How does a binder grip a surface that mixes oil and charge? The site here is largely helical, with nonpolar side chains lying among arginines and an aspartate. A binder must cover the greasy parts while finding partners for any polar groups it buries. The target is a GCN5-related N-acetyltransferase from Alphaproteobacteria, possibly a single domain of it, and the binder is a nanobody.

Target sequence: MTDATPRATLKGALDRHVATLVAMATPDWPISADHCFLRVAYDNAMGDRWDQAARRPAWRHLPLDRLAVAVDILARIAAEGLPLLAALNTISLDYRRRHAHALRHHP

Starting nanobody: QVQLQESGGGLVQAGGSLRLSCAASGRTSSIYAMGWFRQAPGKEREFVAAIVWINGLTKYVDSVKGRFTISRDNSKNTVYLEMNSLKPEDTAVYYCGATSSFTPDLSDLSVYGYWGQGTQVTVSS

Predicted complex (target, then binder):
């Protein structure tokens, strides 16, 4: 218990929330895989495509305050369900679409 | 329905400071983000600053970066704009806006569905 770092503690919470969401997912949900839930949480925590600013894996490289927000986002999705998930998934995909478009215009 | 009420405007000399407040009431749990926009006479309403409730991230127009700070008090459903180093060019009616739309572009005027009445800020030289 006393050996856990703040980052390791957040990683544990992240994993638990992801497992909960995977178990909750229904065919009506736009995503159901663990890496999709993580993308949604990390992108929204960063306000942009997370892997533009940080190296993989995100849980080791995101600022601690942003990792804490990502955990909170997953917890909120678990509490509120499809409406919040769908909205945040759309925002995450919009970030990624905008980066893909911008790269094609800046060789 | 969300109702927004601005306050804190006034007359101030260049270099001075003002703090604007925007209190939200009604169905405030639906708010995704709140922002400040301003409109000078004869000009279109322009984005100033915004804050996202879920992640606390902010966006500023370049001309106010380093001078203005947006913040929120979660317990009061209130957003603040601390304006420092004010310039005559900052003279405008400042409007508080709120959106329930989840958007990656906080500066897009069209996503804000709720507006206050505005508060005048006048910066004299």
């Amino acid at each position: 218990m006393t050996d856990a770092t703040p980052r390791a503690t957040l990683k544990g919470a992240l994993d638990r929330h992801v497992a909960t969401l995977v178990a909750m997912a229904t065919p009506d949900w736009p995503i159901s895989a663990d890496h999709c839930f993580l993308r949604v949480a990390y992108d929204n925590a960063m306000g942009d495509r997370w892997d533009q600013a940080a190296r993989r894996p995100a849980w080791r490289h995101l600022p601690l305050d942003r990792l804490a927000v990502a955990v909170d986002i997953l917890a909120r999705i678990a509490a509120e369900g499809l409406p919040l998930l769908a909205a945040l998934n759309t925002i995450s995909l919009d970030y990624r679409r905008r980066h893909a478009h911008a790269l094609r215009h800046h060789p | 329905q969300v109702q927004l009420q601005e306050s804190g405007g006034g007359l101030v000399q260049a270099g001075g400071s003002l703090r604007l407040s925007c209190a939200a009431s009604g169905r405030t749990s639906s708010i995704y983000a709140m922002g400040w926009f301003r409109q000078a006479p004869g000009k279109e309403r322009e984005f100033v600053a915004a804050i996202v409730w879920i992640n606390g991230l902010t966006k500023y127009v370049d001309s106010v970066k380093g001078r203005f700070t947006i913040s929120r008090d979660n317990s009061k459903n209130t957003v603040y704009l601390e304006m420092n180093s004010l310039k005559p060019e900052d003279t405008a009616v400042y409007y508080c806006g709120a959106t329930s739309s989840f958007t990656p572009d906080l500066s897009d005027l069209s996503v804000y569905g709720y507006w206050g009445q505005g508060t005048q800020v006048t910066v004299s030289s």

All structures and binding changes here are a computer model's predictions, not laboratory observations. Residues are numbered sequentially along each chain, without an antibody numbering scheme.

At the start, the binder's Y32 in CDR1 and F102 in CDR3 both rest against target I91. In CDR2, I54 lies against target I73, R76 and L88, while N55 hydrogen-bonds to the backbone of target N44 and, through its own backbone, to target R66. Each design is compared with the parent, the best design up to that point. Changes always refer to the binder.

## Methionine at 54

What does I54M do in CDR2? Predicted affinity falls sharply. The branched isoleucine sits against target I73, R76 and L88, whereas with methionine the model cannot place the binder reliably. Both residues are nonpolar, and no contacts are available to explain the loss. The parent stays.

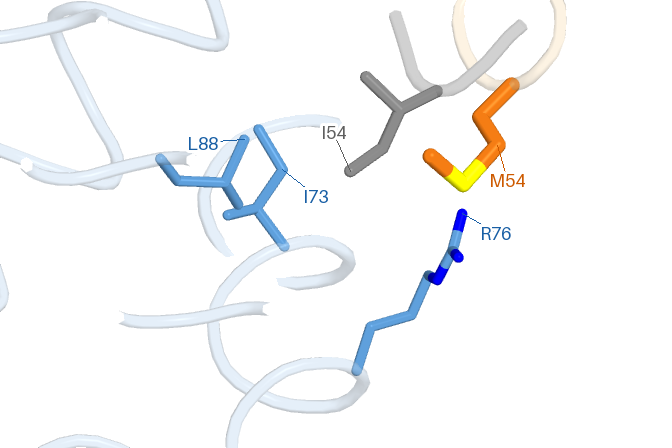
I54M laid onto the parent's pose near target I73, R76 and L88, with the old side chain gray, the new one orange and target residues blue. Only one of the repeated predictions is pictured each time, with dashes for its possible hydrogen bonds; only those that persist from model to model count as bonds in the text.

## Glutamine at 55

Can N55Q stand in for the asparagine? The design is far less likely to bind, by the model, and is dropped. The parent's hydrogen bonds to target N44 and R66 give way to an uncertain pose. Glutamine keeps the amide but adds a carbon, perhaps carrying it past its partner.

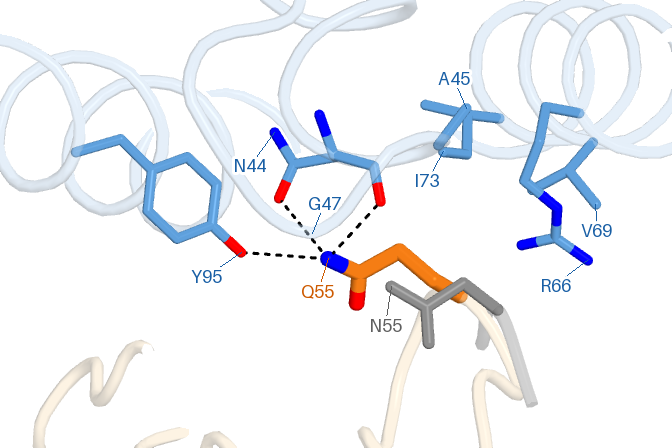
N55Q with target N44, A45, R66 and their neighbours.

## Tyrosine at 55

How does an aromatic ring fare, in N55Y? It is predicted to impair binding severely, so asparagine remains. No dependable pose emerges. Tyrosine can donate a hydrogen bond, but its hydroxyl sits beyond a bulky ring, probably unable to meet the target's N44 backbone as asparagine does.

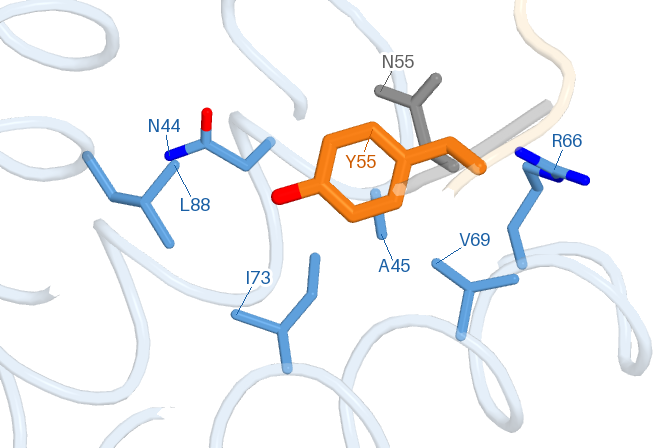
N55Y laid onto the parent's pose near target N44, A45 and R66.

## Serine at 55

What about something small and polar, N55S? This design is predicted to bind much worse and is set aside. Its placement on the target is unresolved. Serine should fit within the space, but may be too short to reach the backbone of target N44.

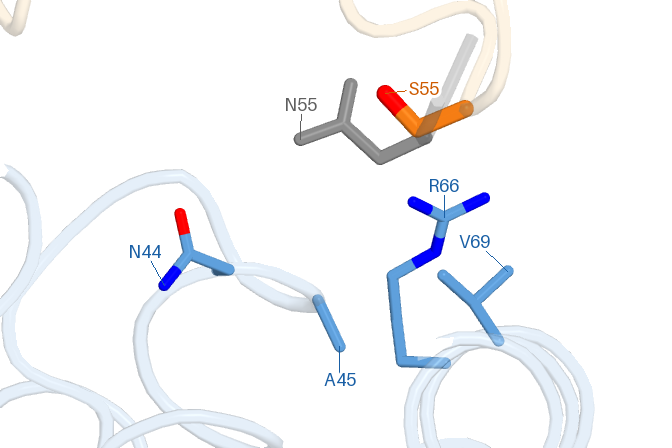
N55S laid onto the parent's pose beside target N44, A45, R66 and V69.

## Aspartate at 55

Does N55D, with nearly the same shape and target R66 nearby, do the same job? Predicted affinity drops steeply, and the parent is kept. The model finds no convincing arrangement. A carboxylate cannot donate a hydrogen bond, so if asparagine donates one to the target's N44 carbonyl, aspartate would leave two acceptors facing each other.

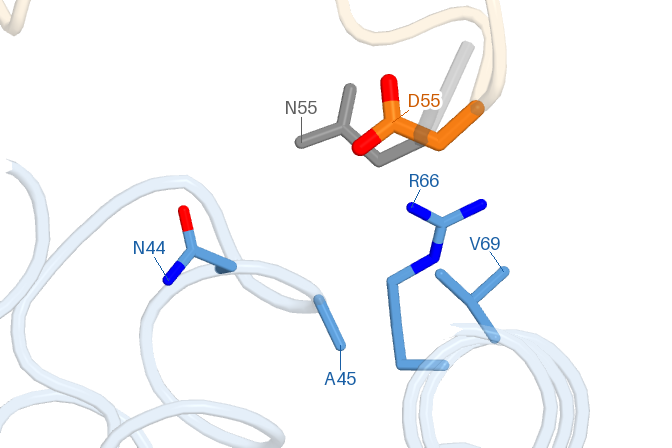
N55D laid onto the parent's pose beside target N44, A45, R66 and V69.

## Tyrosine at 54

What happens with I54Y? The model makes binding far less likely, and the change is discarded. Isoleucine's contacts with target I73, R76 and L88 yield to an ill-defined pose. A broad, rigid ring may be hard to accommodate among these side chains.

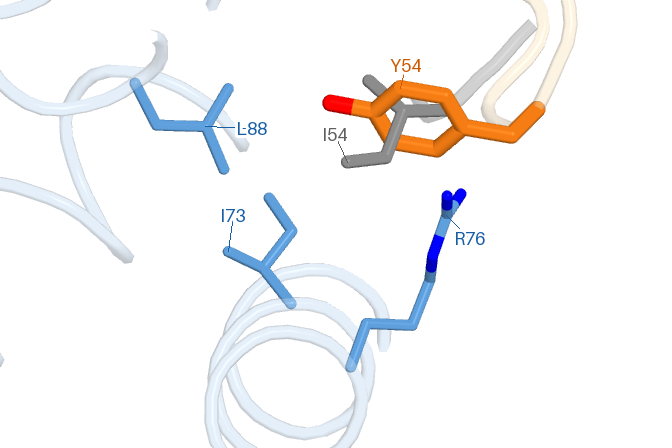
I54Y laid onto the parent's pose against target I73, R76 and L88.

## Aspartate at 54

Could I54D pair with target R76? The design is predicted to bind far worse, leaving the parent in place. No trustworthy pose shows such a salt bridge. The position also faces target I73 and L88, where stripping water from a charge is likely to be costly.

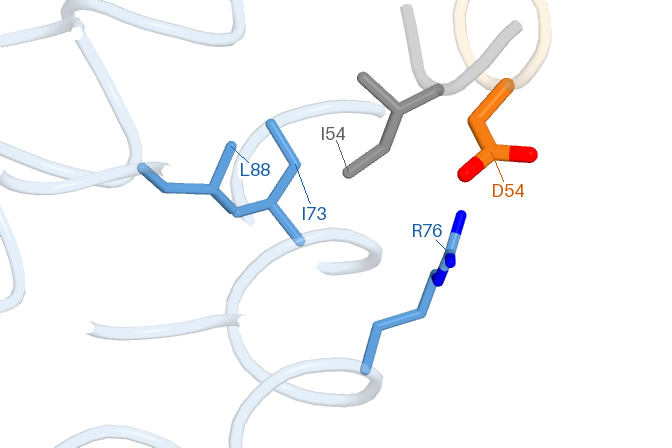
I54D laid onto the parent's pose against target I73, R76 and L88.

## Tyrosine at 102, threonine at 106

What follows from F102Y/L106T in CDR3? Predicted affinity rises, and this design becomes the parent. Where phenylalanine meets only target I91, tyrosine also lies against L84, A87 and L88, spreading over a nonpolar stretch of helix. Position 106 makes no lasting contact with either residue in place. The wider coverage is a plausible cause, but the changes arrive together, so neither can claim the gain alone.

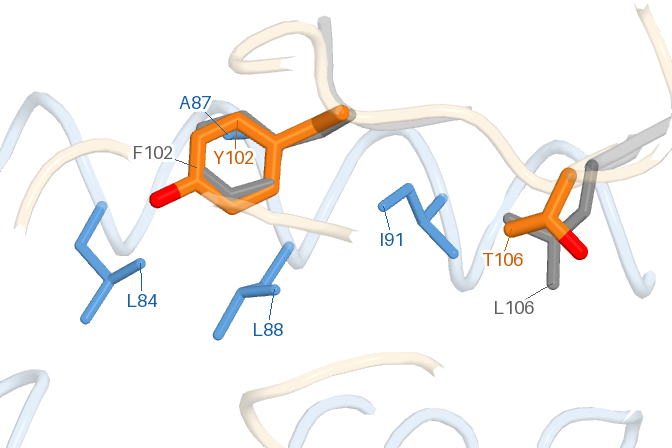
F102Y/L106T with target L84, A87, L88 and I91.

## Methionine at 54, with the altered CDR3

What does I54M do in this parent? It is predicted to improve binding and is carried forward. Isoleucine here touches target I73 and R76, while methionine touches I73 and L88, exchanging a charged neighbour for a nonpolar one. The same change fares very badly in the starting design, so its value depends on context. Perhaps the altered CDR3 seats the binder in a way that suits the longer, flexible chain.

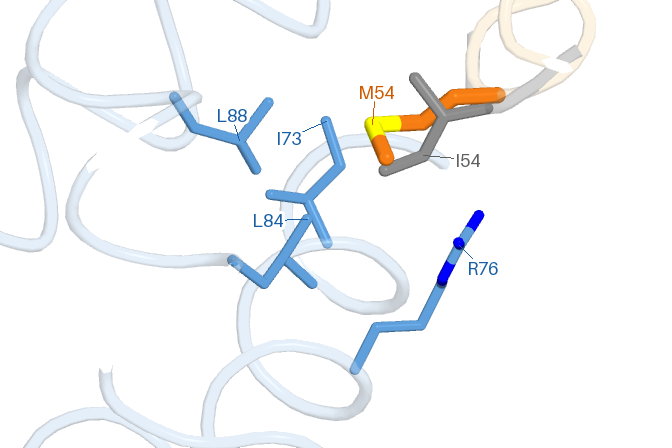
I54M among target I73, R76, L84 and L88.

## Valine at 103, asparagine at 104

How does T103V/P104N affect CDR3? The design is predicted to bind worse and is not kept. Position 103 only grazes target I91 either way. Proline at 104 nestles against target I91, D94 and Y95; asparagine keeps Y95 and hydrogen-bonds to D94, but gives up I91. The binder's Y102 also loses target L88. The new bond may not repay the lost packing and rigidity, though the effects of the two changes cannot be separated.

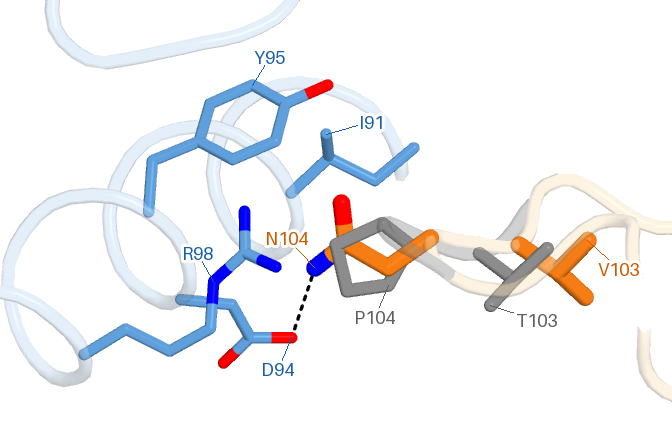
T103V/P104N with target I91, D94, Y95 and R98.

## Methionine at 55

Can a nonpolar chain serve, in N55M? Predicted affinity falls a long way, and the parent stands. The model no longer settles on a pose. Methionine has no side-chain donor, so it presumably cannot replace asparagine's bond to the backbone of target N44.

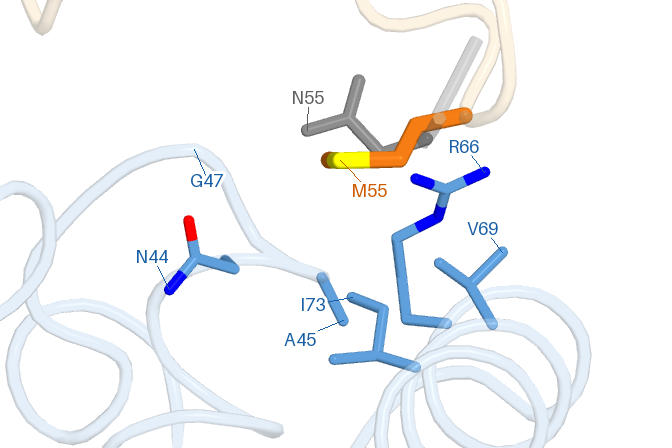
N55M laid onto the parent's pose near target N44, A45, R66 and V69.

## Tyrosine at 55, in the current parent

Does N55Y behave differently alongside M54 and the altered CDR3? It is again predicted to bind much worse and is rejected. A pose with hydrogen bonds to target N44 and R66 once more becomes unreliable, suggesting that the ring's poor fit is a local problem.

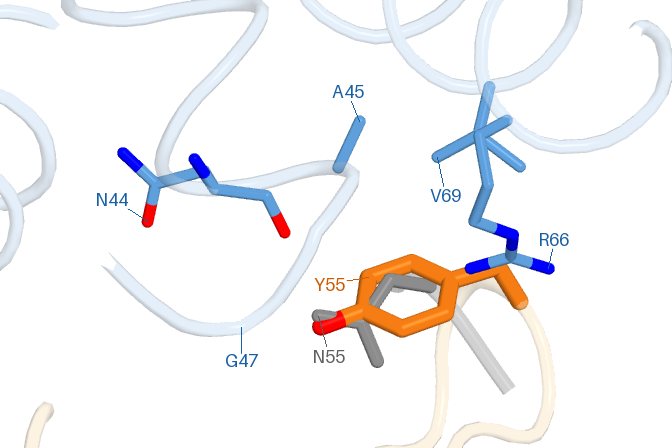
N55Y laid onto the parent's pose near target N44, A45, G47, R66 and V69.

## Tyrosine at 57

What does L57Y bring to CDR2? Binding becomes far less likely, by the model, so leucine stays. Leucine rests against target M46 and R66, whose long side chains both offer nonpolar surface. With tyrosine the binder's placement is doubtful, possibly because the ring is too large for that spot.

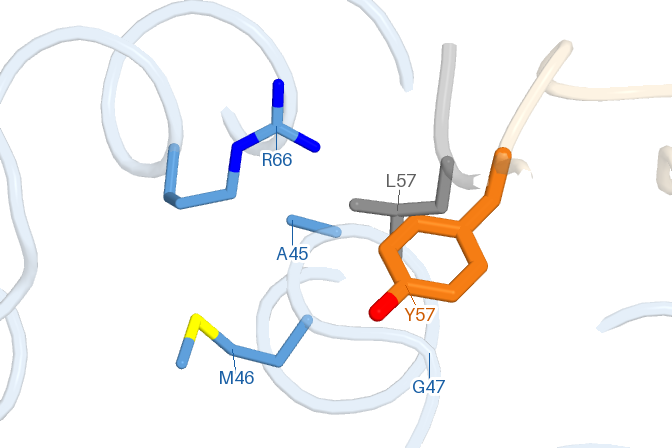
L57Y near target A45, M46, G47 and R66.

## Arginine at 57

And what of L57R? It is predicted to impair binding greatly and is left behind. Leucine's contacts with target M46 and R66 disappear, and arginine merely brushes G47. Repulsion from R66 may contribute, but together with the tyrosine result, this points to a need for compact, nonpolar packing.

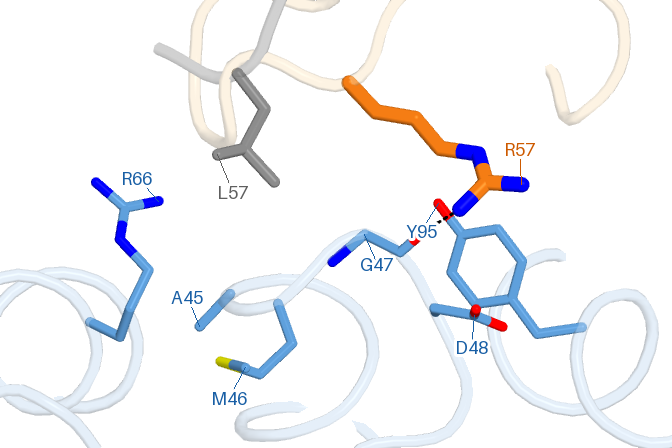
L57R with target M46, G47, R66 and nearby residues.

## Proline at 58

Does T58P in CDR2 matter? The design is more likely to bind, by the model, and takes over as parent. Neither threonine nor proline keeps a contact with the target, but the binder's N55 now also touches target A45. Proline restricts the backbone, so it may hold the loop in a shape that seats N55 more snugly.

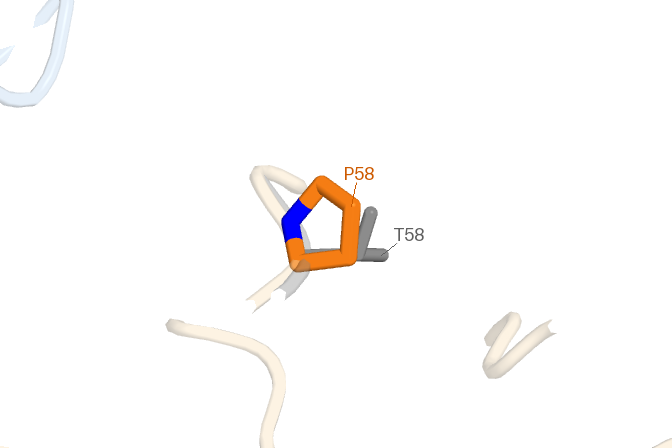
T58P, with no target residue close enough to be drawn.

## Asparagine at 52

What comes of V52N, also in CDR2? Predicted affinity rises, making this the new parent. Position 52 has no stable contact with the target before or after, and the binder's Y102 loses its contact with target L88. The contacts do not explain the gain, although an effect on loop shape is possible.

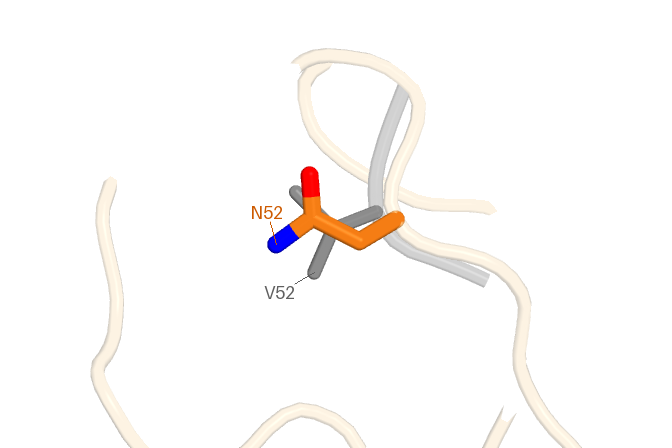
V52N, with no target residue close enough to be drawn.

## Tyrosine at 105

How does D105Y fare in CDR3? It is predicted to bind worse, so aspartate is retained. Aspartate makes glancing contact with target R98, and tyrosine makes equally light contact with D94. The change may forfeit a loose attraction to the arginine without giving the ring much surface to cover.

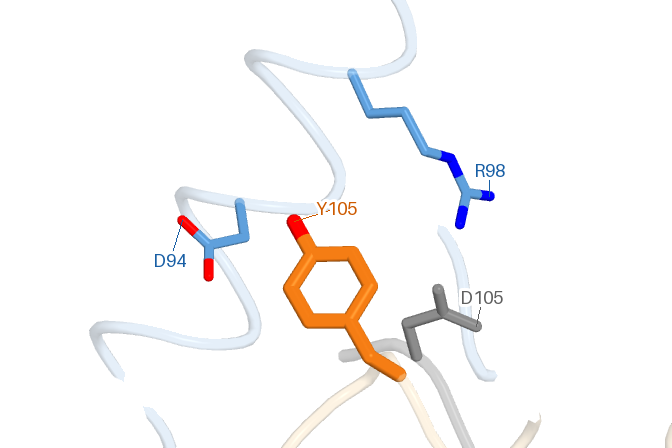
D105Y near target D94 and R98.

## Serine at 55, in the current parent

What does N55S do with N52 and P58 present? Predicted affinity falls sharply, and the change is dropped. Serine preserves the bond from its own backbone to target R66, but loses the hydrogen bond to N44 and the contact with A45. The backbone bond alone appears insufficient, consistent with serine being too short.

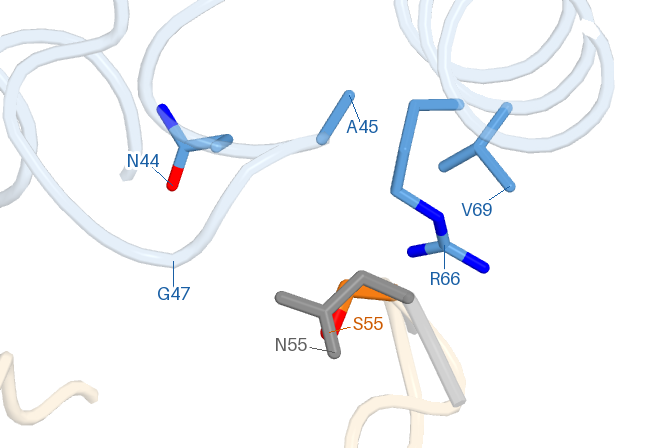
N55S with target N44, A45, G47, R66 and V69.

## Histidine at 55

Can N55H, with its ring nitrogens, take asparagine's role? The design is far less likely to bind, by the model, and the parent remains. Histidine keeps the backbone bond to target R66 and the contact with A45, and adds G47, yet the bond to N44 is gone. Extra packing does not seem to compensate for that precisely placed hydrogen bond.

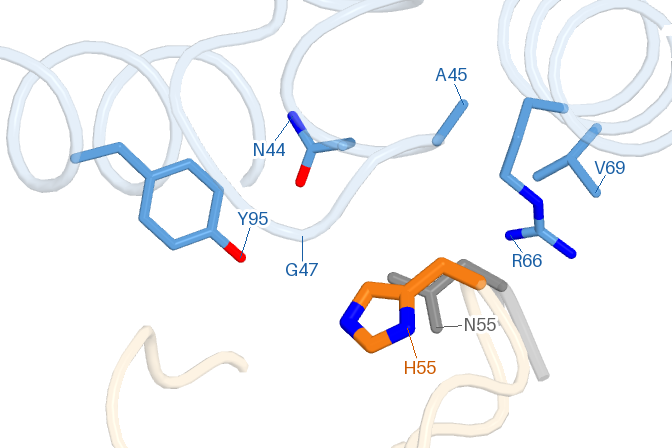
N55H with target N44, A45, G47, R66 and neighbouring residues.

## What the target asks of a binder

The best design carries V52N/I54M/T58P/F102Y/L106T. It is predicted to bind far better than the starting nanobody, and its interface is modelled with confidence.

Final nanobody: QVQLQESGGGLVQAGGSLRLSCAASGRTSSIYAMGWFRQAPGKEREFVAAINWMNGLPKYVDSVKGRFTISRDNSKNTVYLEMNSLKPEDTAVYYCGATSSYTPDTSDLSVYGYWGQGTQVTVSS

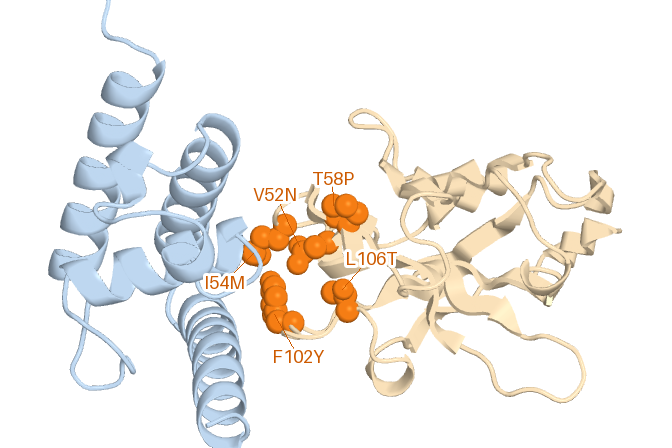
The whole final complex, with the target pale blue, the binder pale orange and side chains that differ from the start shown as orange spheres.

The predictions favor an interface carried by CDR2 and CDR3. In CDR2, they favor asparagine at 55, which bonds to the target's N44 backbone, touches A45 and meets R66 through its own backbone. Every replacement tried there is predicted to bind much worse. Nonpolar residues flank it: leucine at 57 against target M46 and R66, and methionine at 54 against target I73 and L88, the latter favored only once CDR3 has changed.

In CDR3, the predictions favor tyrosine at 102 against target L84 and A87, and proline at 104 against target I91, D94, Y95 and R98, though each position is tested only in a paired change. They also prefer aspartate to tyrosine at 105. Away from direct contact, N52 and P58 help, perhaps by shaping CDR2, while T106 accompanies Y102 with no separately established role.

The changes to avoid, by the model, are any tested departure from asparagine at 55, tyrosine or aspartate at 54, tyrosine or arginine at 57, and the pair T103V/P104N. Overall, the predictions favor well-fitted nonpolar side chains around an exactly placed amide.